# Nanobody substitutions against dihydrodipicolinate reductase

The target was dihydrodipicolinate reductase from Alphaproteobacteria.

Target sequence: MFLTAIIAAATLQSSGMDALLQYDLHVSAPSAEYTVSFHEDGTYSSDVGIHGTWEVVDGELCTTRSTGEHACEALMDVPAEAGTSWTGTNTAGEEVTFTLVER

Starting nanobody, numbered sequentially: QVQLQESGGGLVQAGGSLRLSCAKSGRKVYILNMGWFRQAPGKEREFVAAIRSIKGSTNYADSVKGRFTILRDKGMNTAYLQMNSLEPEDTAVYYCAAAKIFTLSREKYSFWGQGTQVTVSS

Co-folded model of the target and the binder:
């Protein structure tokens, strides 16, 4: 009698949006600092009262604020773990640091 | 435009198995879950199974639990429906669907395939 165990390797592919749905996003720039939460119901909220809806199209994370403002940013694939960090540039030319933080 | 294309339907004897596939192509839109629905003649389109991008968690209609398994590849570009122990009541057109939010409600799925016929003979 033998027992054959088949261990299927779970191949996980991180996407930037999968990470944002599991962690909060800390945003830091010279002009502003805040934390955003993205939710599975298609909404987002923040610790500064800003909220609205989100979607990802053609590699861009697009948000529509509750007041109607719409913006899209390139969405980077990042490891889904606390402390993951990357940079970008806002429309004012400032360097922006993004960090995944525990919820 | 996101496009969904089902394949793998056909005729099978009761007790048999089929695997359906659904391929997503076209515009790159983040899909939070993919699912399968089915519609028998004269009936409403009903939920069968769904799988999420996050953690790959699954939901099943009671009528298919233990017999059907939904799977996906990484990146949510393909979903599969493994159908085992098929019964004549499983005869239907099977539709692949994709949603940008978590939902099991037919009305909230954003994208639909054209459907593939599954026929289970006695």

All structures were computer models, and the effects on binding were predicted from their interfaces rather than measured.

## Contacts across the three CDRs

The first mutant, K28N in CDR1, was superior to the starting design by the score. Asn28 kept the backbone-to-backbone hydrogen bond with target Asp58 but lost another backbone bond to that residue. These contacts did not explain the gain, and K28N was carried forward in the new incumbent.

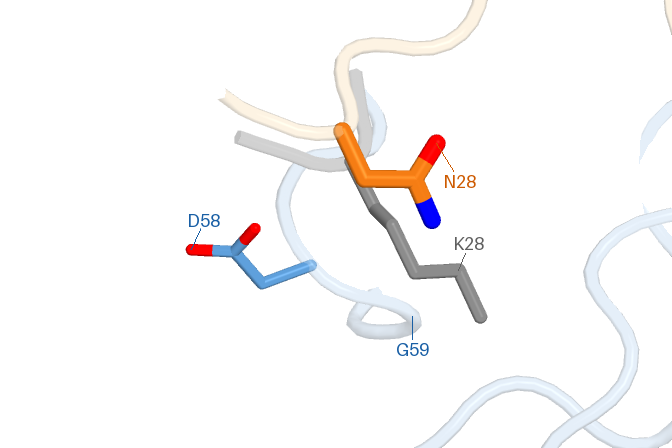
K28N beside target Asp58 and Gly59, with the old side chain gray, the new one orange and target residues blue. Each close-up shows one of several predicted models, with close polar atoms joined by dashes; the text goes by what most predictions agree on, which may be fewer bonds.

Pairing I54V in CDR2 with F102R in CDR3 greatly improved predicted binding. Phe102 had offered only a backbone hydrogen bond to target Glu40, whereas Arg102 added packing and a salt bridge, a natural match for that carboxylate. The smaller Val54 let go of Glu40 but still lay against target Asp18, Leu21 and Gln22, and binder Lys55 now reached Gln22. Neither substitution was tested alone, and both were kept.

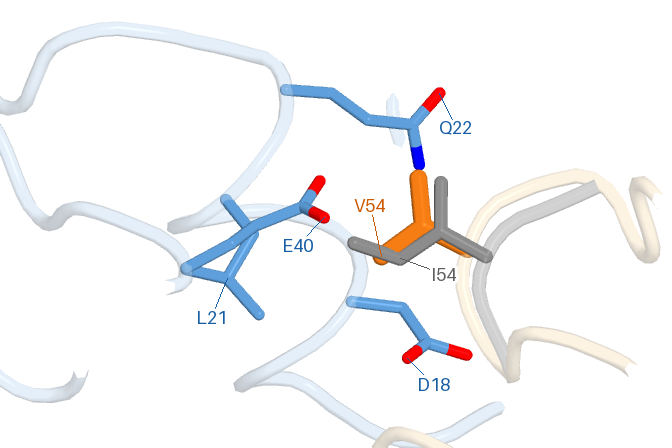
I54V with target Asp18, Leu21, Gln22 and Glu40.

I101W in CDR3 was predicted to destabilize the complex severely. Ile101 had rested against target Asp41, and with tryptophan there the nanobody could not be placed reliably. The indole may have been too large for a spot beside this target loop.

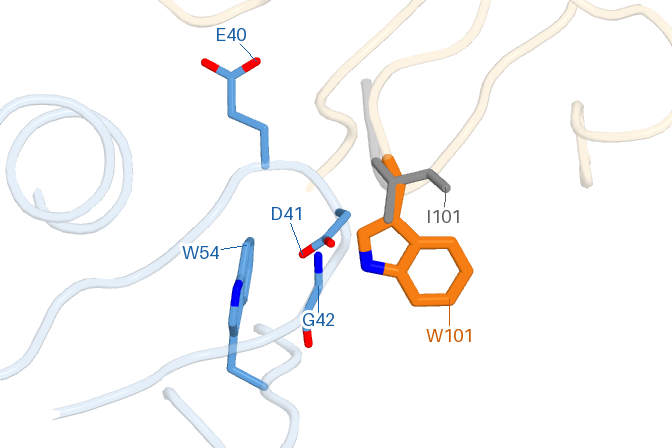
I101W with target Glu40, Asp41, Gly42 and Trp54.

## CDR1 and CDR2 along the target's helix and strand

Y30S with S53Y was far inferior to the incumbent by the score, and no dependable binding mode emerged. Binder Tyr30 had packed against target Met17, Leu21, Trp54 and Val56, while hydrogen bonding to Asp18 and the Val56 backbone. Binder Ser53 had also bonded to Asp18. Removing one ring could have left a cavity, and adding the other could have caused crowding.

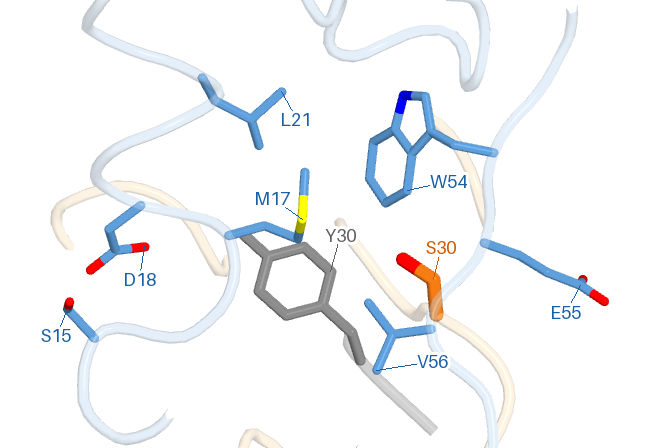
Y30S among target Met17, Asp18, Leu21, Trp54 and Val56.

Predicted binding was sharply reduced by R27Q plus K55G. Gln27 still leaned on target Val57 but, being neutral, could not replace the salt bridge from Arg27 to target Asp58. Gly55 gave up the contact Lys55 had made with target Gln22. Either loss could have contributed.

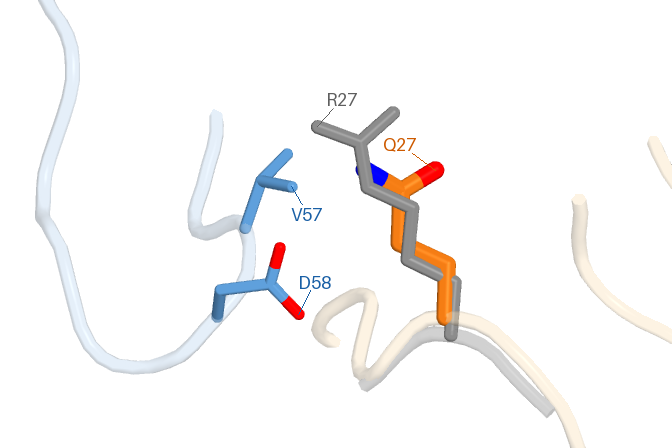
R27Q near target Val57 and Asp58.

The mutant combining R27L and V54I was also far inferior by the score. Leu27 preserved packing on target Val57 without the salt bridge to Asp58. Restoring Ile54 traded contact with target Asp18 for Glu40, and binder Lys55 slipped off target Gln22. Hydrophobic contact at position 27 apparently was not enough in this combination.

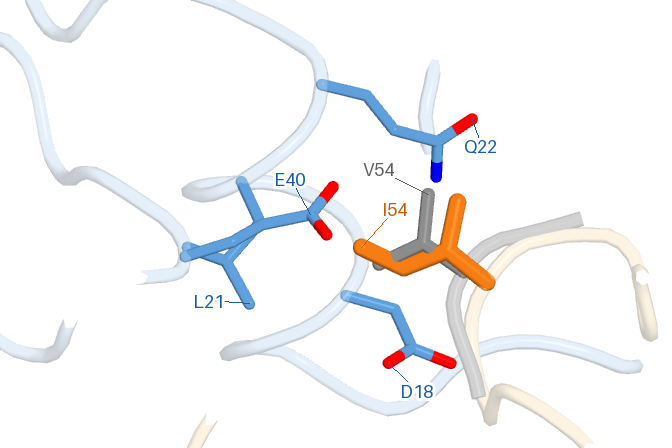
V54I beside target Asp18, Leu21, Gln22 and Glu40.

V29W together with S53Y was predicted to destabilize the complex greatly. Val29 had sat against target Val57 and Ser53 had bonded to target Asp18, but the mutant's placement was too uncertain to assign contacts. Both substitutions added considerable bulk, so crowding at either site was plausible.

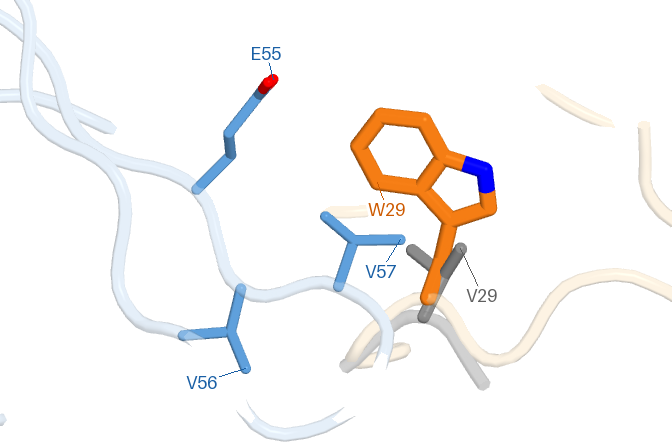
V29W next to target Glu55, Val56 and Val57.

With Y30R alone, predicted binding was drastically reduced, and the model settled on no trustworthy arrangement. Arginine might in principle pair with target Asp18, but it is a poor substitute for an aromatic ring among target Met17, Leu21, Trp54 and Val56. This single substitution pointed to Tyr30 as an anchor.

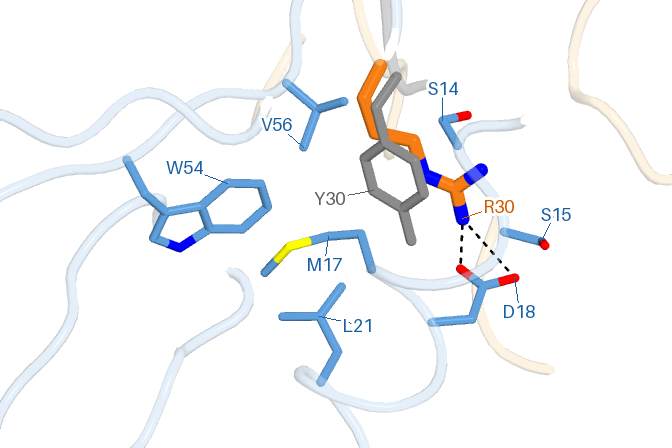
Y30R facing target Met17, Asp18, Leu21, Trp54 and Val56.

R52H and K55S, both in CDR2, made a mutant far inferior by the score. The salt bridge from Arg52 to target Glu40 became a hydrogen bond from the shorter, mostly neutral His52, and Ser55 made no lasting contact. Binder Ser53 also lost its bond to target Asp18, and binder Val54 left target Leu21, suggesting that the loop as a whole fitted less well.

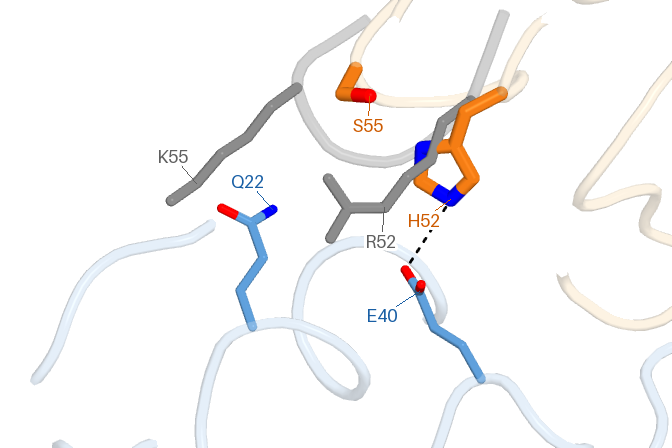
R52H and K55S with target Gln22 and Glu40.

R27N strongly reduced predicted binding. Where arginine had packed on target Val57 and paired with Asp58, asparagine only grazed Asp58. As the sole change, it suggested that length, positive charge or both mattered here.

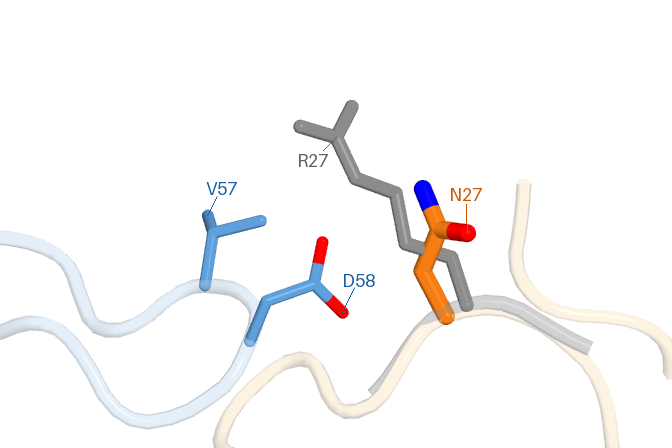
R27N beside target Val57 and Asp58.

Combining Y30I with K55T was predicted to destabilize the complex substantially, and no credible docking resulted. Isoleucine is hydrophobic but lacks tyrosine's flat ring and the hydroxyl available to target Asp18. Threonine is much shorter than the Lys55 that had touched target Gln22, so the effect could not be assigned to position 30 alone.

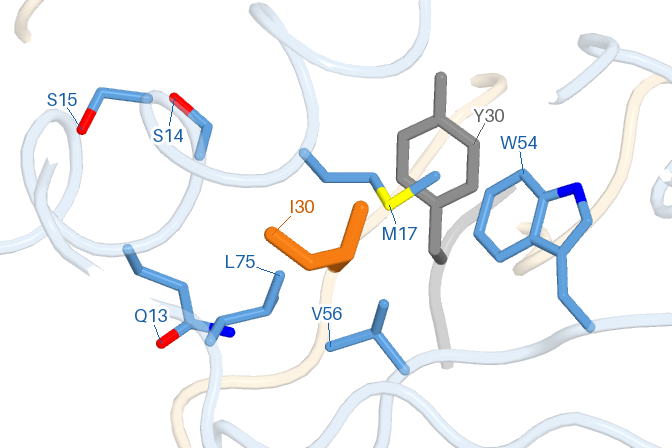
Y30I near target Ser15, Met17, Trp54 and Val56.

## Around target Glu40

N33S in CDR1 with S53G in CDR2 improved predicted binding. Neither Asn33 nor Ser33 held a persistent target contact, and Gly53 gave up serine's bond to target Asp18, only brushing Glu40. Elsewhere, binder Leu32 gained packing on target Trp54, and the backbone of binder Val54 bonded to Glu40. Smaller residues may have let the loops settle differently, offsetting the additional loss of the Arg52 salt bridge and the Lys55 contact. Both substitutions joined the incumbent.

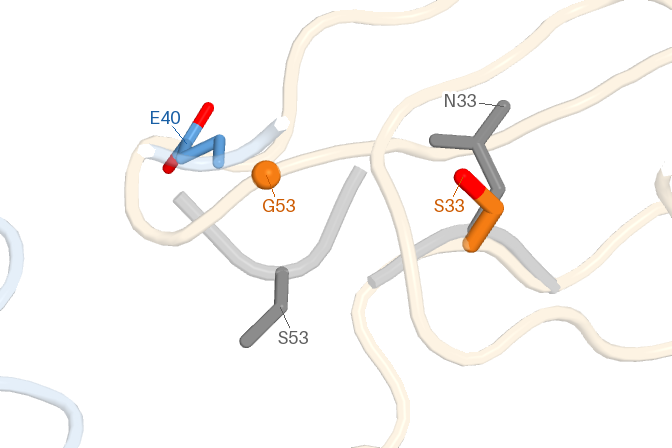
S53G and N33S near target Glu40, with the old binder laid onto the new pose.

## CDR1 against target Val56 to Asp58

R27K left predicted binding essentially unchanged, so Arg27 stayed. Lysine packed on target Val57 but did not reproduce the salt bridge to Asp58. That particular bridge therefore seemed dispensable, perhaps because a long, positive side chain still suited the acidic surroundings.

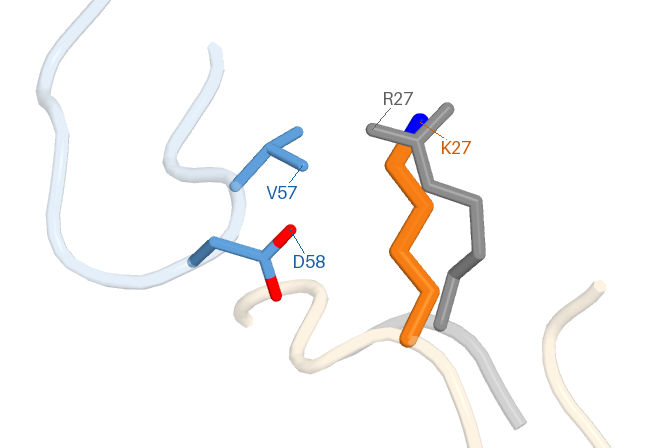
R27K alongside target Val57 and Asp58.

R27M plus Y30H was far inferior to the incumbent by the score. Met27 touched target Val57 and Asp58 but carried no charge. His30 retained the bond to target Asp18 and packed on Ser14, Met17 and Val56, yet lost Leu21, Trp54 and the backbone bond to Val56. Binder Val29 also left target Val57, as though the smaller ring held CDR1 less well.

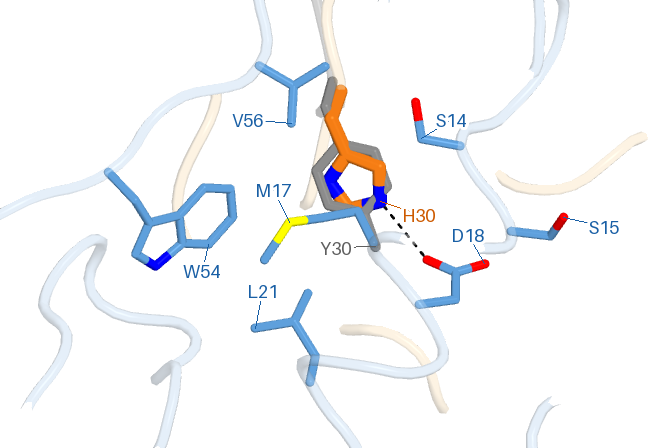
Y30H with target Ser14, Met17, Asp18, Leu21, Trp54 and Val56.

Predicted binding was again greatly reduced when R27F accompanied Y30H. Phe27 found no stable contact to replace the salt bridge, and His30 shifted its contacts as before. Binder Val29 lost target Val57, and binder Asn28 lost a backbone bond to target Asp58 that the incumbent had regained. In both histidine mutants, keeping the bond to target Asp18 was insufficient.

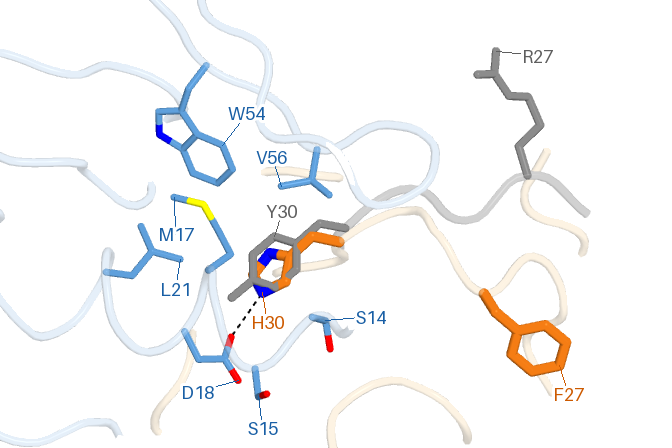
Y30H and R27F, shown with target Met17, Asp18, Leu21, Trp54 and Val56.

V29E with V54I was predicted to destabilize the complex. Ile54 made the same contacts as valine, whereas Glu29 lost the packing on target Val57 and scarcely reached Val56. Backbone bonds from binder Asn28 to target Asp58 and from binder Tyr30 to target Val56 disappeared too. Repulsion between Glu29 and this acidic stretch was a plausible cause, although the substitution was not isolated.

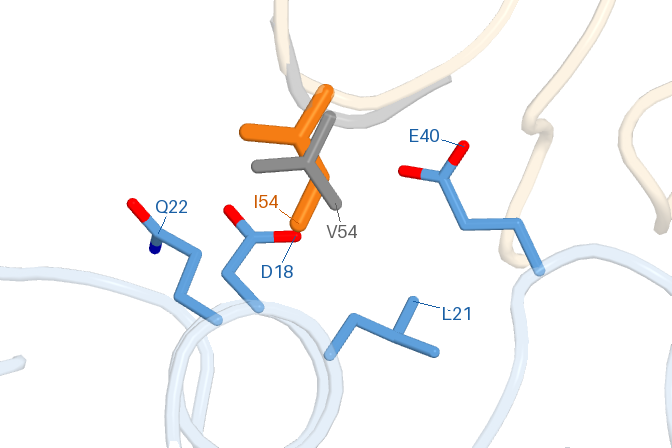
V54I against target Asp18, Leu21, Gln22 and Glu40.

## What the target wants from a binder

The best design carried K28N, N33S, S53G, I54V and F102R. It was far superior to the start by the score, with a confidently predicted interface.

Final sequence: QVQLQESGGGLVQAGGSLRLSCAKSGRNVYILSMGWFRQAPGKEREFVAAIRGVKGSTNYADSVKGRFTILRDKGMNTAYLQMNSLEPEDTAVYYCAAAKIRTLSREKYSFWGQGTQVTVSS

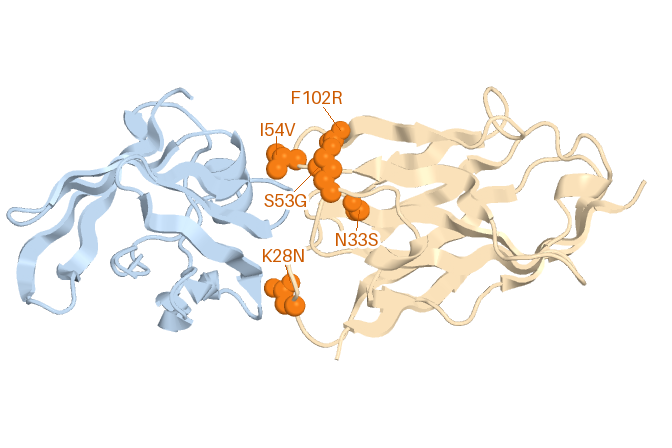
The whole final complex, with the target pale blue, the binder pale orange and side chains that differ from the start as orange spheres.

The predictions favor tyrosine at binder position 30, filling the hydrophobic patch of target Met17, Leu21, Trp54 and Val56 while bonding to Asp18. Compact hydrophobic residues surround it: Val29 on target Val57, Leu32 on target Leu21 and Trp54, and Val54 on the target helix. Binder positions 28 and 30 pin CDR1 to the target through their backbones.

The acidic rim appears to suit long, positive side chains: arginine or lysine at binder position 27 near target Asp58, binder Lys100 at target Glu55, and binder Arg102 at target Glu40. Small residues at binder positions 33 and 53 were favored as a pair.

The single substitutions argue against tryptophan in place of Ile101, arginine at 30 and asparagine at 27. Less directly, the paired ones argue against other replacements of Tyr30, neutral residues at 27, bulky aromatics at 29 or 53, and a negative charge at 29.